Target, a DUF4123 domain-containing protein from Klebsiella michiganensis (possibly a single domain of it): MDSESFYDINEKITNAAFEKNGQCFLLIDASLEQYQSELFLPDILREYKSYPVIFHQRELQSVVPLYLFPLSTFSERDGQLFKNSIYHSLNELKTEKLDSGEGRSVCAWISTDLTGEQLAEQVALSTVQSIQSVGDILLRYYDPSVFGLLMPILDKWQKQQLLSNVNTWSYIDGDGIAQIVNGDGECKKN

Starting binder, a nanobody (VHH): QVQLQESGGGLVQAGGSLRLSCKASGILISRFIMTWYRQAPGKERELVALILNARFSGTVDSVKGRFTISRDNVQNTVYLEMNNLKPEDTAVYYCNAERQGPGVDYWGQGTQVTVSS

Backbone model:
Amino acid sequence: MDSESFYDINEKITNAAFEKNGQCFLLIDASLEQYQSELFLPDILREYKSYPVIFHQRELQSVVPLYLFPLSTFSERDGQLFKNSIYHSLNELKTEKLDSGEGRSVCAWISTDLTGEQLAEQVALSTVQSIQSVGDILLRYYDPSVFGLLMPILDKWQKQQLLSNVNTWSYIDGDGIAQIVNGDGECKKN
Amino acid sequence: QVQLQESGGGLVQAGGSLRLSCKASGILISRFIMTWYRQAPGKERELVALILNARFSGTVDSVKGRFTISRDNVQNTVYLEMNNLKPEDTAVYYCNAERQGPGVDYWGQGTQVTVSS
């Protein structure tokens, strides 16, 4: 069943991601440097304002290059990037790309009252889990494939810890379905 | 060379219990999201449980209260305790180590669990 068209996905994510003042943040994982389509990261970094996610752990800076792009529904240029990001996210789900182990560069569309710098700091804190007797563990919770594993299993409090200060976290799951999770850890119904 | 070896499967009566083990070599399980999946004949593989650490672990709703995931970092082994087993739990159970980065996950070969009514 091709149950969600591009237009249905675009509308669903638009409504959730831009619910606060017509603004959201697009989260991109740049570690998957592959020019494939309309979402070419070097051009985007040159042409759009972004906030890099900065880790206190120096060893992570080169291997977890995450960027947040603030987008407004009142900007035609931002609207084009938003649509291109959805199209690119769906393209990353093609079977040959999944079979080759290629990851997901488009991670999420995030609604928050935080500034880009503050959100970047929250993403960094959620990505690195410091566990006594084990050390710092990378949790790629922002990756849609990992996020989709976590959401059906973590309890409400665990989800709230990961999504601190997030109003909604929208992503496209492995089946190409738009998923909206609110900051209290509950999944919003379609 | 990374290897995940499942064991502890078998035939059990409904209401019974089994404990599955997944012993890992070539990786430290404390550095991975360790998961159990299952696949019944003619069905898609489905997630059952995951564990990252004591604070981030759990099971899907359909087995909540019956299945418990745990691990032993010294033995480098992940466990799935399965209680009050039902015929619908019949499946091949696979251990998976979620690779955090580019590439494919590590998978075990699976262990059969059969629950008779």

Numbering is sequential along each chain and follows no antibody scheme. The site on the target combines hydrophobic side chains, including I131, L139, L149, I153 and L154, with polar groups at Q129, R140 and Q158 and a loop around target G101. In the starting design, the binder's CDR2 and framework L47 cover much of the hydrophobic surface. CDR1 reaches target D136 and L139, while CDR3 meets target L32, G101, L138, R140 and L149.

Structures and outcomes are computed rather than measured, with each effect taken from a comparison of predicted interfaces. Every mutant is built on and compared with the baseline, the best design so far.

## Mutant 1: R55E/S57G

Both edits are in CDR2. Binder R55 hydrogen-bonds through its backbone to target Q158, and binder S57 grazes target I153, L154 and Q158.

Predicted affinity falls, and the starting design remains the baseline. The mutant cannot be placed reliably on the target. Either the charge reversal or the added flexibility of glycine could be responsible.

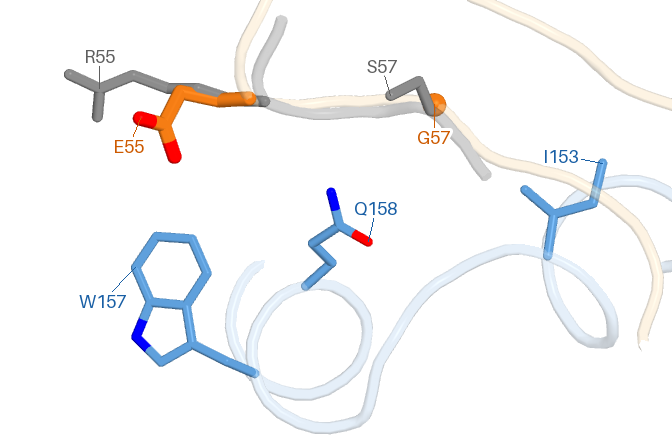
The R55E/S57G edits, with old side chains in gray, new in orange, and target I153, W157 and Q158 in blue. Here and below, any dashes link polar atoms that lie close in one sampled model; the description keeps to bonds found in a majority of the models.

## Mutant 2: G101R

Binder G101, in CDR3, makes only light contact with target R140. The edit gives it a long, positively charged side chain.

The calculation disfavors this mutant, and it is dropped. Its contacts are uncertain, but an arginine here might crowd or repel target R140.

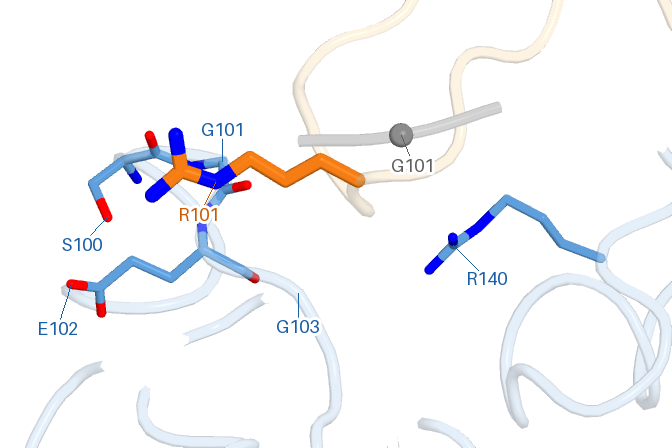
Binder G101R laid onto the baseline's pose, with target S100, G101, E102, G103 and R140.

## Mutant 3: R31S

In CDR1, binder R31 hydrogen-bonds to the backbone of target D136. Serine is much shorter and uncharged.

Predicted affinity is essentially unchanged, and the baseline keeps R31. There is no dependable picture of the serine's contacts, though the result suggests that the arginine's hydrogen bond contributes little.

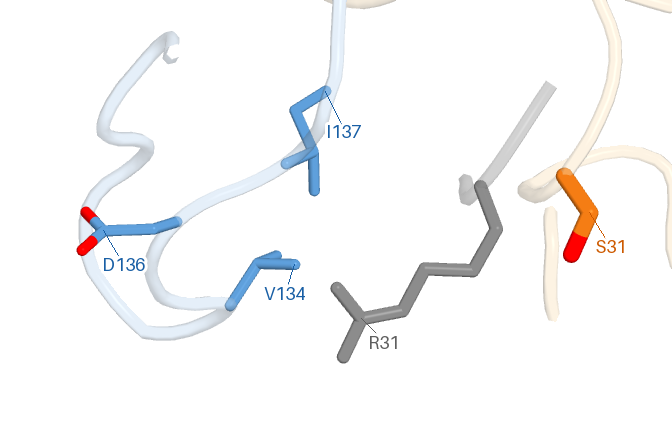
Binder R31S with target V134, D136 and I137.

## Mutant 4: G58L

Binder G58, in CDR2, brushes target I153. Leucine adds a bulky hydrophobic group beside that hydrophobic residue.

The modelled interface deteriorates, so glycine stays. No clear binding geometry emerges. There may be too little room for leucine, or the loop may need a backbone shape that glycine adopts most easily.

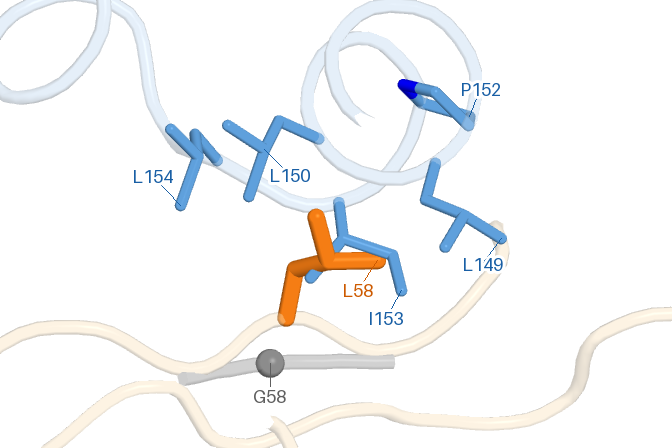
Binder G58L overlaid on the baseline's pose, with target L149, L150, P152, I153 and L154.

## Mutant 5: P102S

The ring of binder P102, in CDR3, rests against target L32. Serine is polar and leaves the backbone freer.

Predicted affinity falls and the edit is set aside. The mutant's position is unresolved, but losing both a nonpolar contact and proline's stiffness is a plausible cost.

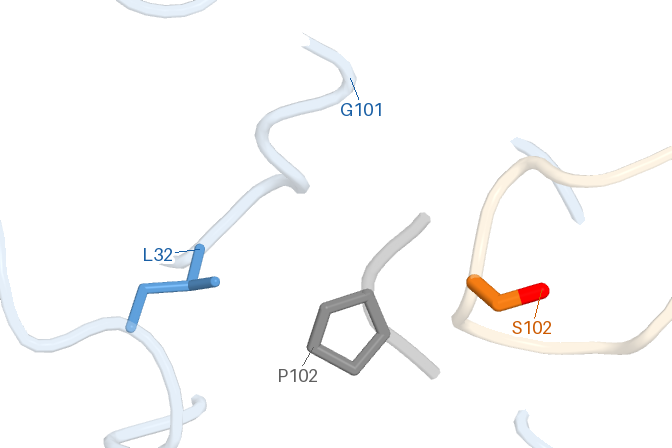
Binder P102S with target L32 and G101.

## Mutant 6: Q100H

Binder Q100, in CDR3, hydrogen-bonds to the backbone of target L138 and R140 and also lies against R140. Histidine carries its hydrogen-bonding groups on a ring.

Histidine is disfavored by the calculation, and the baseline stands. The new contacts cannot be read with confidence. A shorter, stiffer side chain probably struggles to reach both backbone partners.

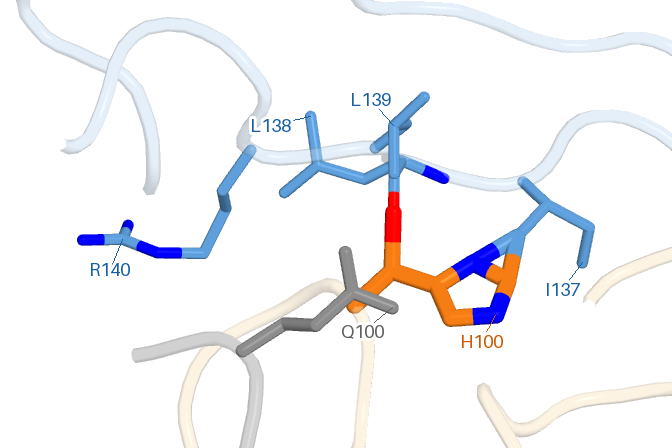
Binder Q100H with target I137, L138, L139 and R140.

## Mutant 7: G58L/Q100L

Leucine replaces both binder G58, which skims target I153, and binder Q100, which bonds to the backbone of target L138 and R140.

The modelled interface deteriorates and neither edit is kept. The complex is too uncertain to inspect. A leucine side chain cannot make glutamine's hydrogen bonds, but G58L is already disfavored alone, so the share due to Q100L is unknown.

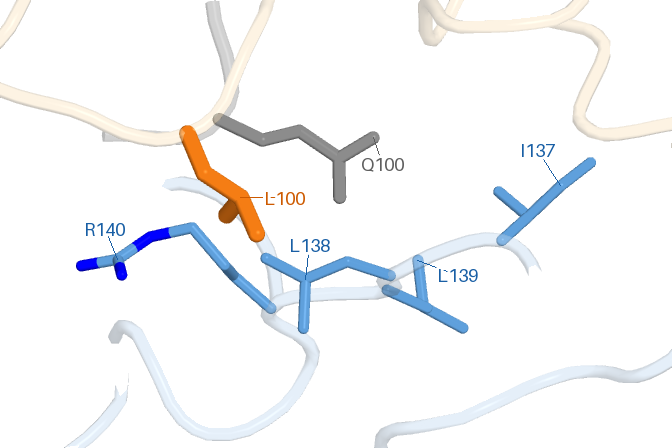
The Q100L edit laid onto the baseline's pose, with target I137, L138, L139 and R140.

## Mutant 8: S30M/F56M

Binder S30, in CDR1, lightly touches target V134 and I137. Binder F56, in CDR2, nestles against target Q129, L154 and L162. Both become methionine.

Predicted affinity falls, leaving the baseline as it is. The mutant has no trustworthy placement. Flexible methionine may fill the space at position 56 less well than a flat ring, although S30M could also contribute.

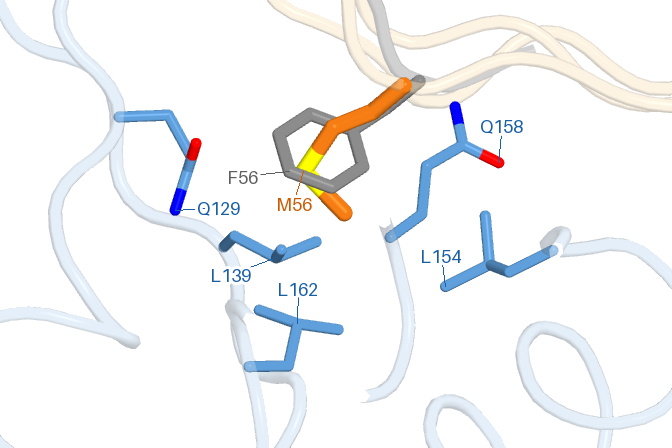
The F56M edit with target Q129, L139, L154, Q158 and L162.

## Mutant 9: T59I/G101I

Binder T59, in CDR2, sits at the fringe of target P152 and I153, and binder G101 just reaches target R140. Each becomes isoleucine.

The pair is disfavored by the calculation and discarded. Its contacts are undetermined. Together with G101R, the result hints that binder position 101 tolerates bulk poorly, but T59I is not ruled out as the cause.

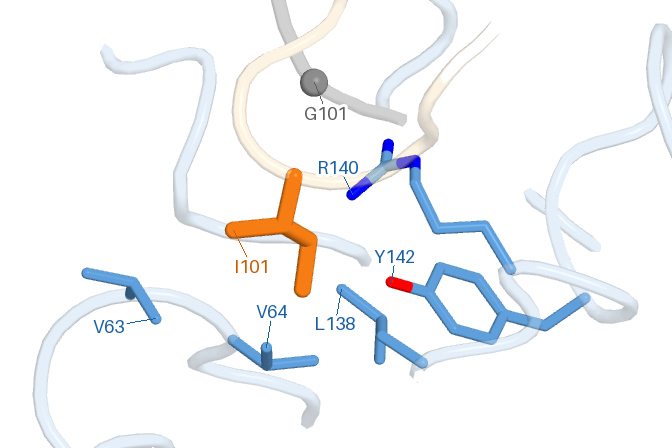
The G101I edit superimposed on the baseline's pose, with target V63, V64, L138, R140 and Y142.

## Mutant 10: G58A

Alanine adds just a methyl group to binder G58, which is in marginal contact with target I153.

The modelled interface deteriorates, and G58 is retained. Again the binding geometry is unclear. With both alanine and leucine disfavored, this position seems to need either glycine's backbone freedom or the absence of a side chain.

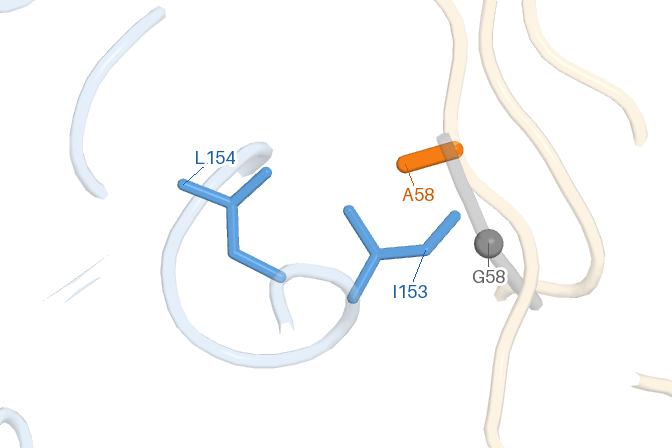
Binder G58A with target I153 and L154.

## Mutant 11: Q100Y

A large aromatic side chain replaces binder Q100, the hydrogen-bond partner of the target backbone at L138 and R140.

Predicted affinity falls, so glutamine stays. The prediction does not settle where tyrosine sits. Its ring and distant hydroxyl are probably a poor geometric substitute for the amide.

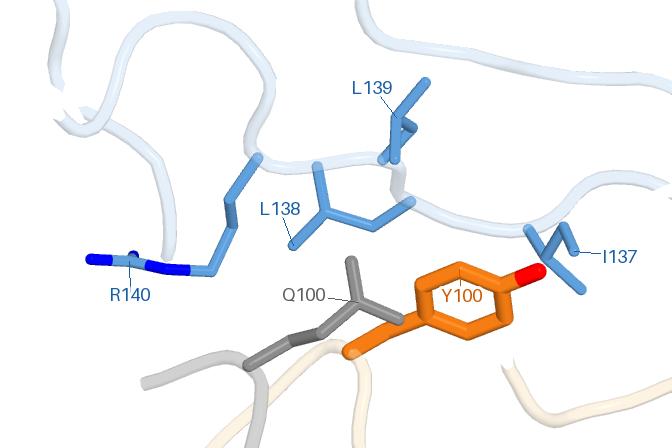
Binder Q100Y with target I137, L138, L139 and R140.

## Mutant 12: L50K/G58A

Binder L50, in CDR2, lies on the hydrophobic patch of target L149, L150 and I153, and binder G58 grazes I153. They become lysine and alanine, respectively.

The calculation disfavors the combination, and it is not carried forward. No reliable contacts are available. Burying a charge in this patch would be expected to cost affinity, but G58A is disfavored alone and could account for the result.

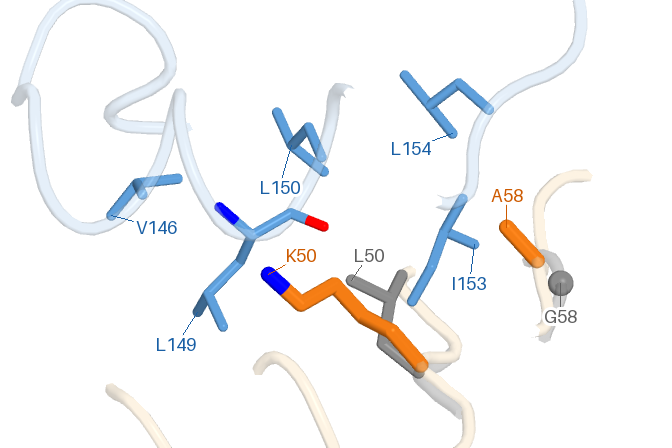
Binder L50K/G58A laid onto the baseline's pose, with target V146, L149, L150, I153 and L154.

## Mutant 13: Q100E

Glutamate keeps the shape of binder Q100 but puts a carboxylate where the amide bonds to the backbone of target L138 and R140.

The modelled interface deteriorates, and the starting design is still the baseline. With the mutant's placement in doubt, the explanation rests on chemistry. Glutamine's side chain both donates and accepts hydrogen bonds, whereas charged glutamate only accepts them and is costly to remove from water. A need for that amide at that reach would fit the histidine, leucine and tyrosine results too.

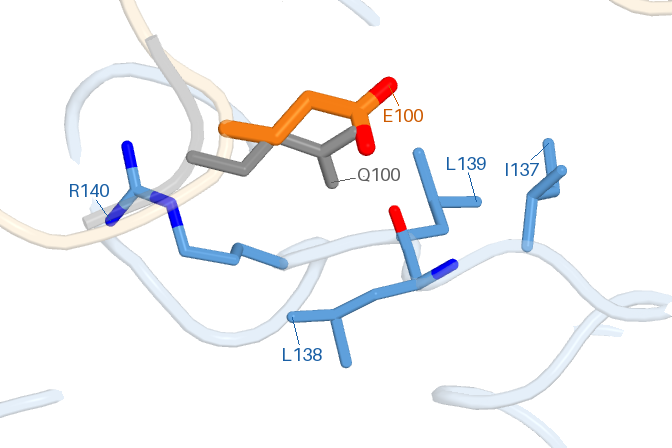
Binder Q100E with target I137, L138, L139 and R140.

## Mutant 14: F56Y

The ring of binder F56 sits against target Q129, L154 and L162. Tyrosine adds a hydroxyl at its tip.

Predicted affinity rises, and F56Y enters the baseline. Y56 keeps those contacts and also presses against target L139. It likely suits this partly polar pocket because the ring preserves the hydrophobic packing while the hydroxyl offers a polar group near target Q129.

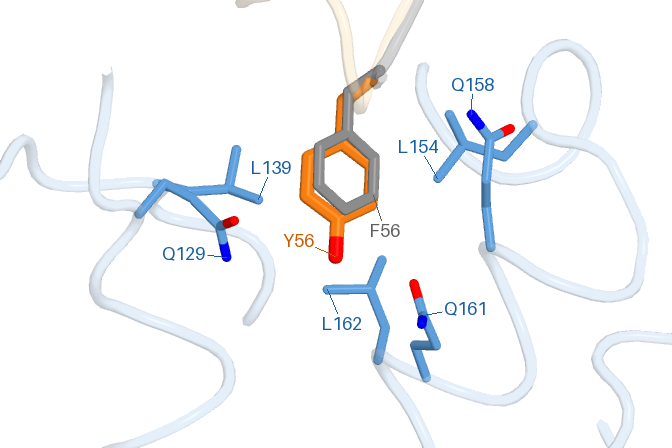
Binder F56Y with target Q129, L139, L154, Q158, Q161 and L162.

## Mutant 15: R55V/S57N

These edits flank binder Y56. R55 bonds through its backbone to target Q158, and S57 makes glancing contact with target I153, L154 and Q158.

The modelled interface improves greatly, and the baseline becomes R55V/F56Y/S57N. V55 keeps the backbone bond and gains packing against target I131, while N57 only brushes target I153. Elsewhere, binder L52 loses its packing with target I137, and binder N53 loses its packing with target I131.

A compact hydrophobic valine taking over at I131 is a plausible source of the gain, and would fit the contrasting result with charged glutamate in R55E/S57G. Asparagine may also help shape the loop, however, and neither edit is tested alone.

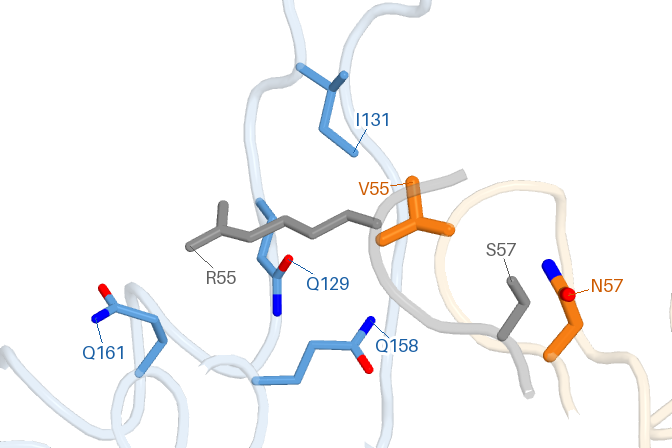
Binder R55V/S57N with target Q129, I131, Q158 and Q161.

## Mutant 16: P102S

The serine edit recurs on the current baseline, where binder P102 only lightly touches target L32, G101, E102 and G103.

Predicted affinity falls sharply, and proline is retained. S102 keeps faint contact with target G101 and E102. Its neighbors lose backbone hydrogen bonds, between binder Q100 and target R140 and between binder G103 and target G101. This suggests that proline matters mainly by holding CDR3 in a shape that lets adjacent residues bond, even when it touches little itself.

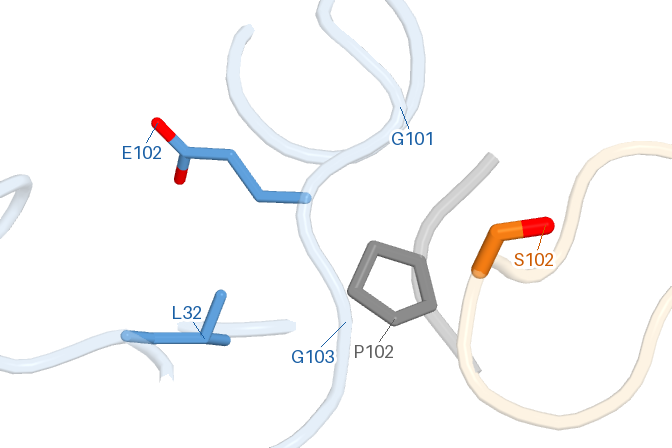
Binder P102S with target L32, G101, E102 and G103.

## Mutant 17: E98R

Binder E98, in CDR3, lies against target L149 in the starting design and hydrogen-bonds to target S145 in the current baseline. Arginine lengthens the side chain and reverses its charge.

The edit is favored by the calculation and joins the baseline. R98 also hydrogen-bonds to S145, so the contacts do not explain the gain. A positive charge might better suit a site that includes target D143, but no salt bridge is seen.

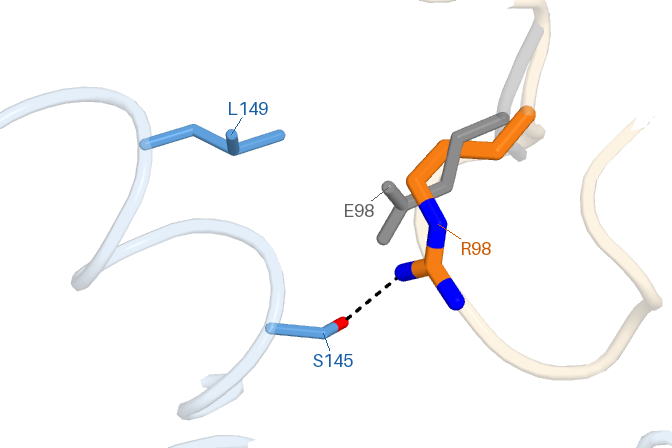
Binder E98R with target S145 and L149.

## Mutant 18: G103P

Binder G103, in CDR3, forms a backbone-to-backbone hydrogen bond with target G101. The edit exchanges the most flexible residue for the most constrained.

The modelled interface deteriorates severely, and the baseline keeps glycine. Binder P103 rests against target G103, but the hydrogen bond is gone, as is the packing of binder P102 against target L32. Proline has no backbone NH to donate and allows few backbone angles, either of which could disrupt the pairing of the two loops.

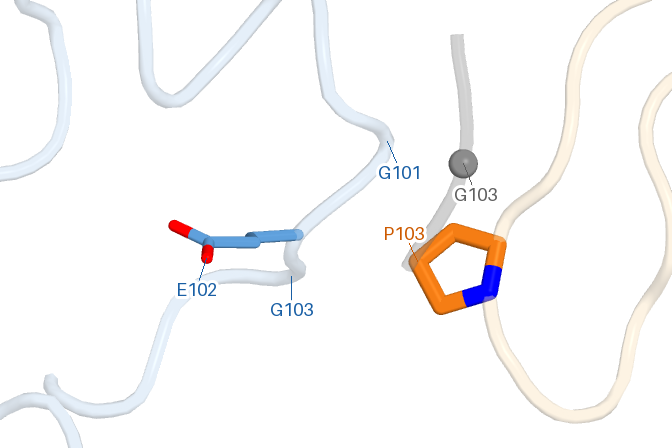
Binder G103P with target G101, E102 and G103.

## The final design and what the target wants

The best design overall is mutant 17, which carries R55V/F56Y/S57N/E98R. Its predicted affinity is far above that of the start, and its interface is modelled with confidence.

Final sequence: QVQLQESGGGLVQAGGSLRLSCKASGILISRFIMTWYRQAPGKERELVALILNAVYNGTVDSVKGRFTISRDNVQNTVYLEMNNLKPEDTAVYYCNARRQGPGVDYWGQGTQVTVSS

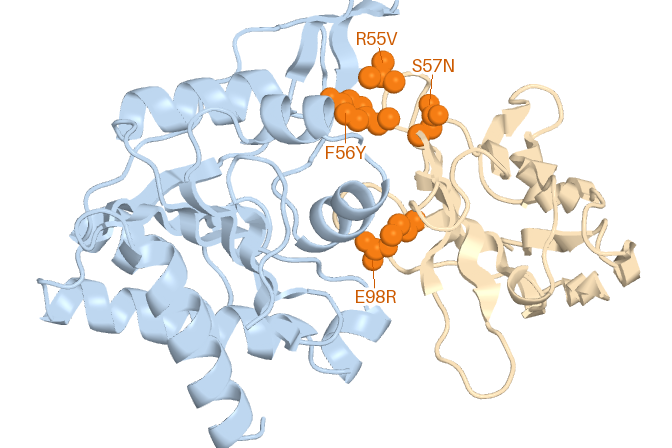
The whole final complex, with the target in pale blue, the binder in pale orange and the side chains that differ from the start as orange spheres.

The predictions favor a binder that covers the target's hydrophobic surface with nonpolar side chains. Binder L47 and L50 lie on target L149 and I153, binder I33 on target V146 and L149, and binder L52 on target L139, though none of these is edited alone. At binder position 56, tyrosine is preferred: in the final complex it contacts target Q129, I137, L139 and L154 and hydrogen-bonds to Q129. The flanking V55 and N57 are favored as a pair, with valine against target I131 and its backbone bonded to target Q158.

In CDR3, the predictions favor hydrogen bonds and a loop shape that supports them. That means arginine over glutamate at binder position 98, facing target S145, and glutamine at 100 for the backbone of target L138 and R140. Binder P102 sits by target L32 and probably braces the loop, while binder G103 pairs with the backbone of target G101.

The calculation argues against adding side chains at binder G58 or G101, replacing the amide of Q100, exchanging P102 for serine or putting proline at 103. Lysine at binder position 50 and methionine at 56 are also suspect, though each appears only in a double mutant. The largest predicted losses come with broken backbone hydrogen bonds between CDR3 and the target, so that loop's geometry is the first thing to preserve.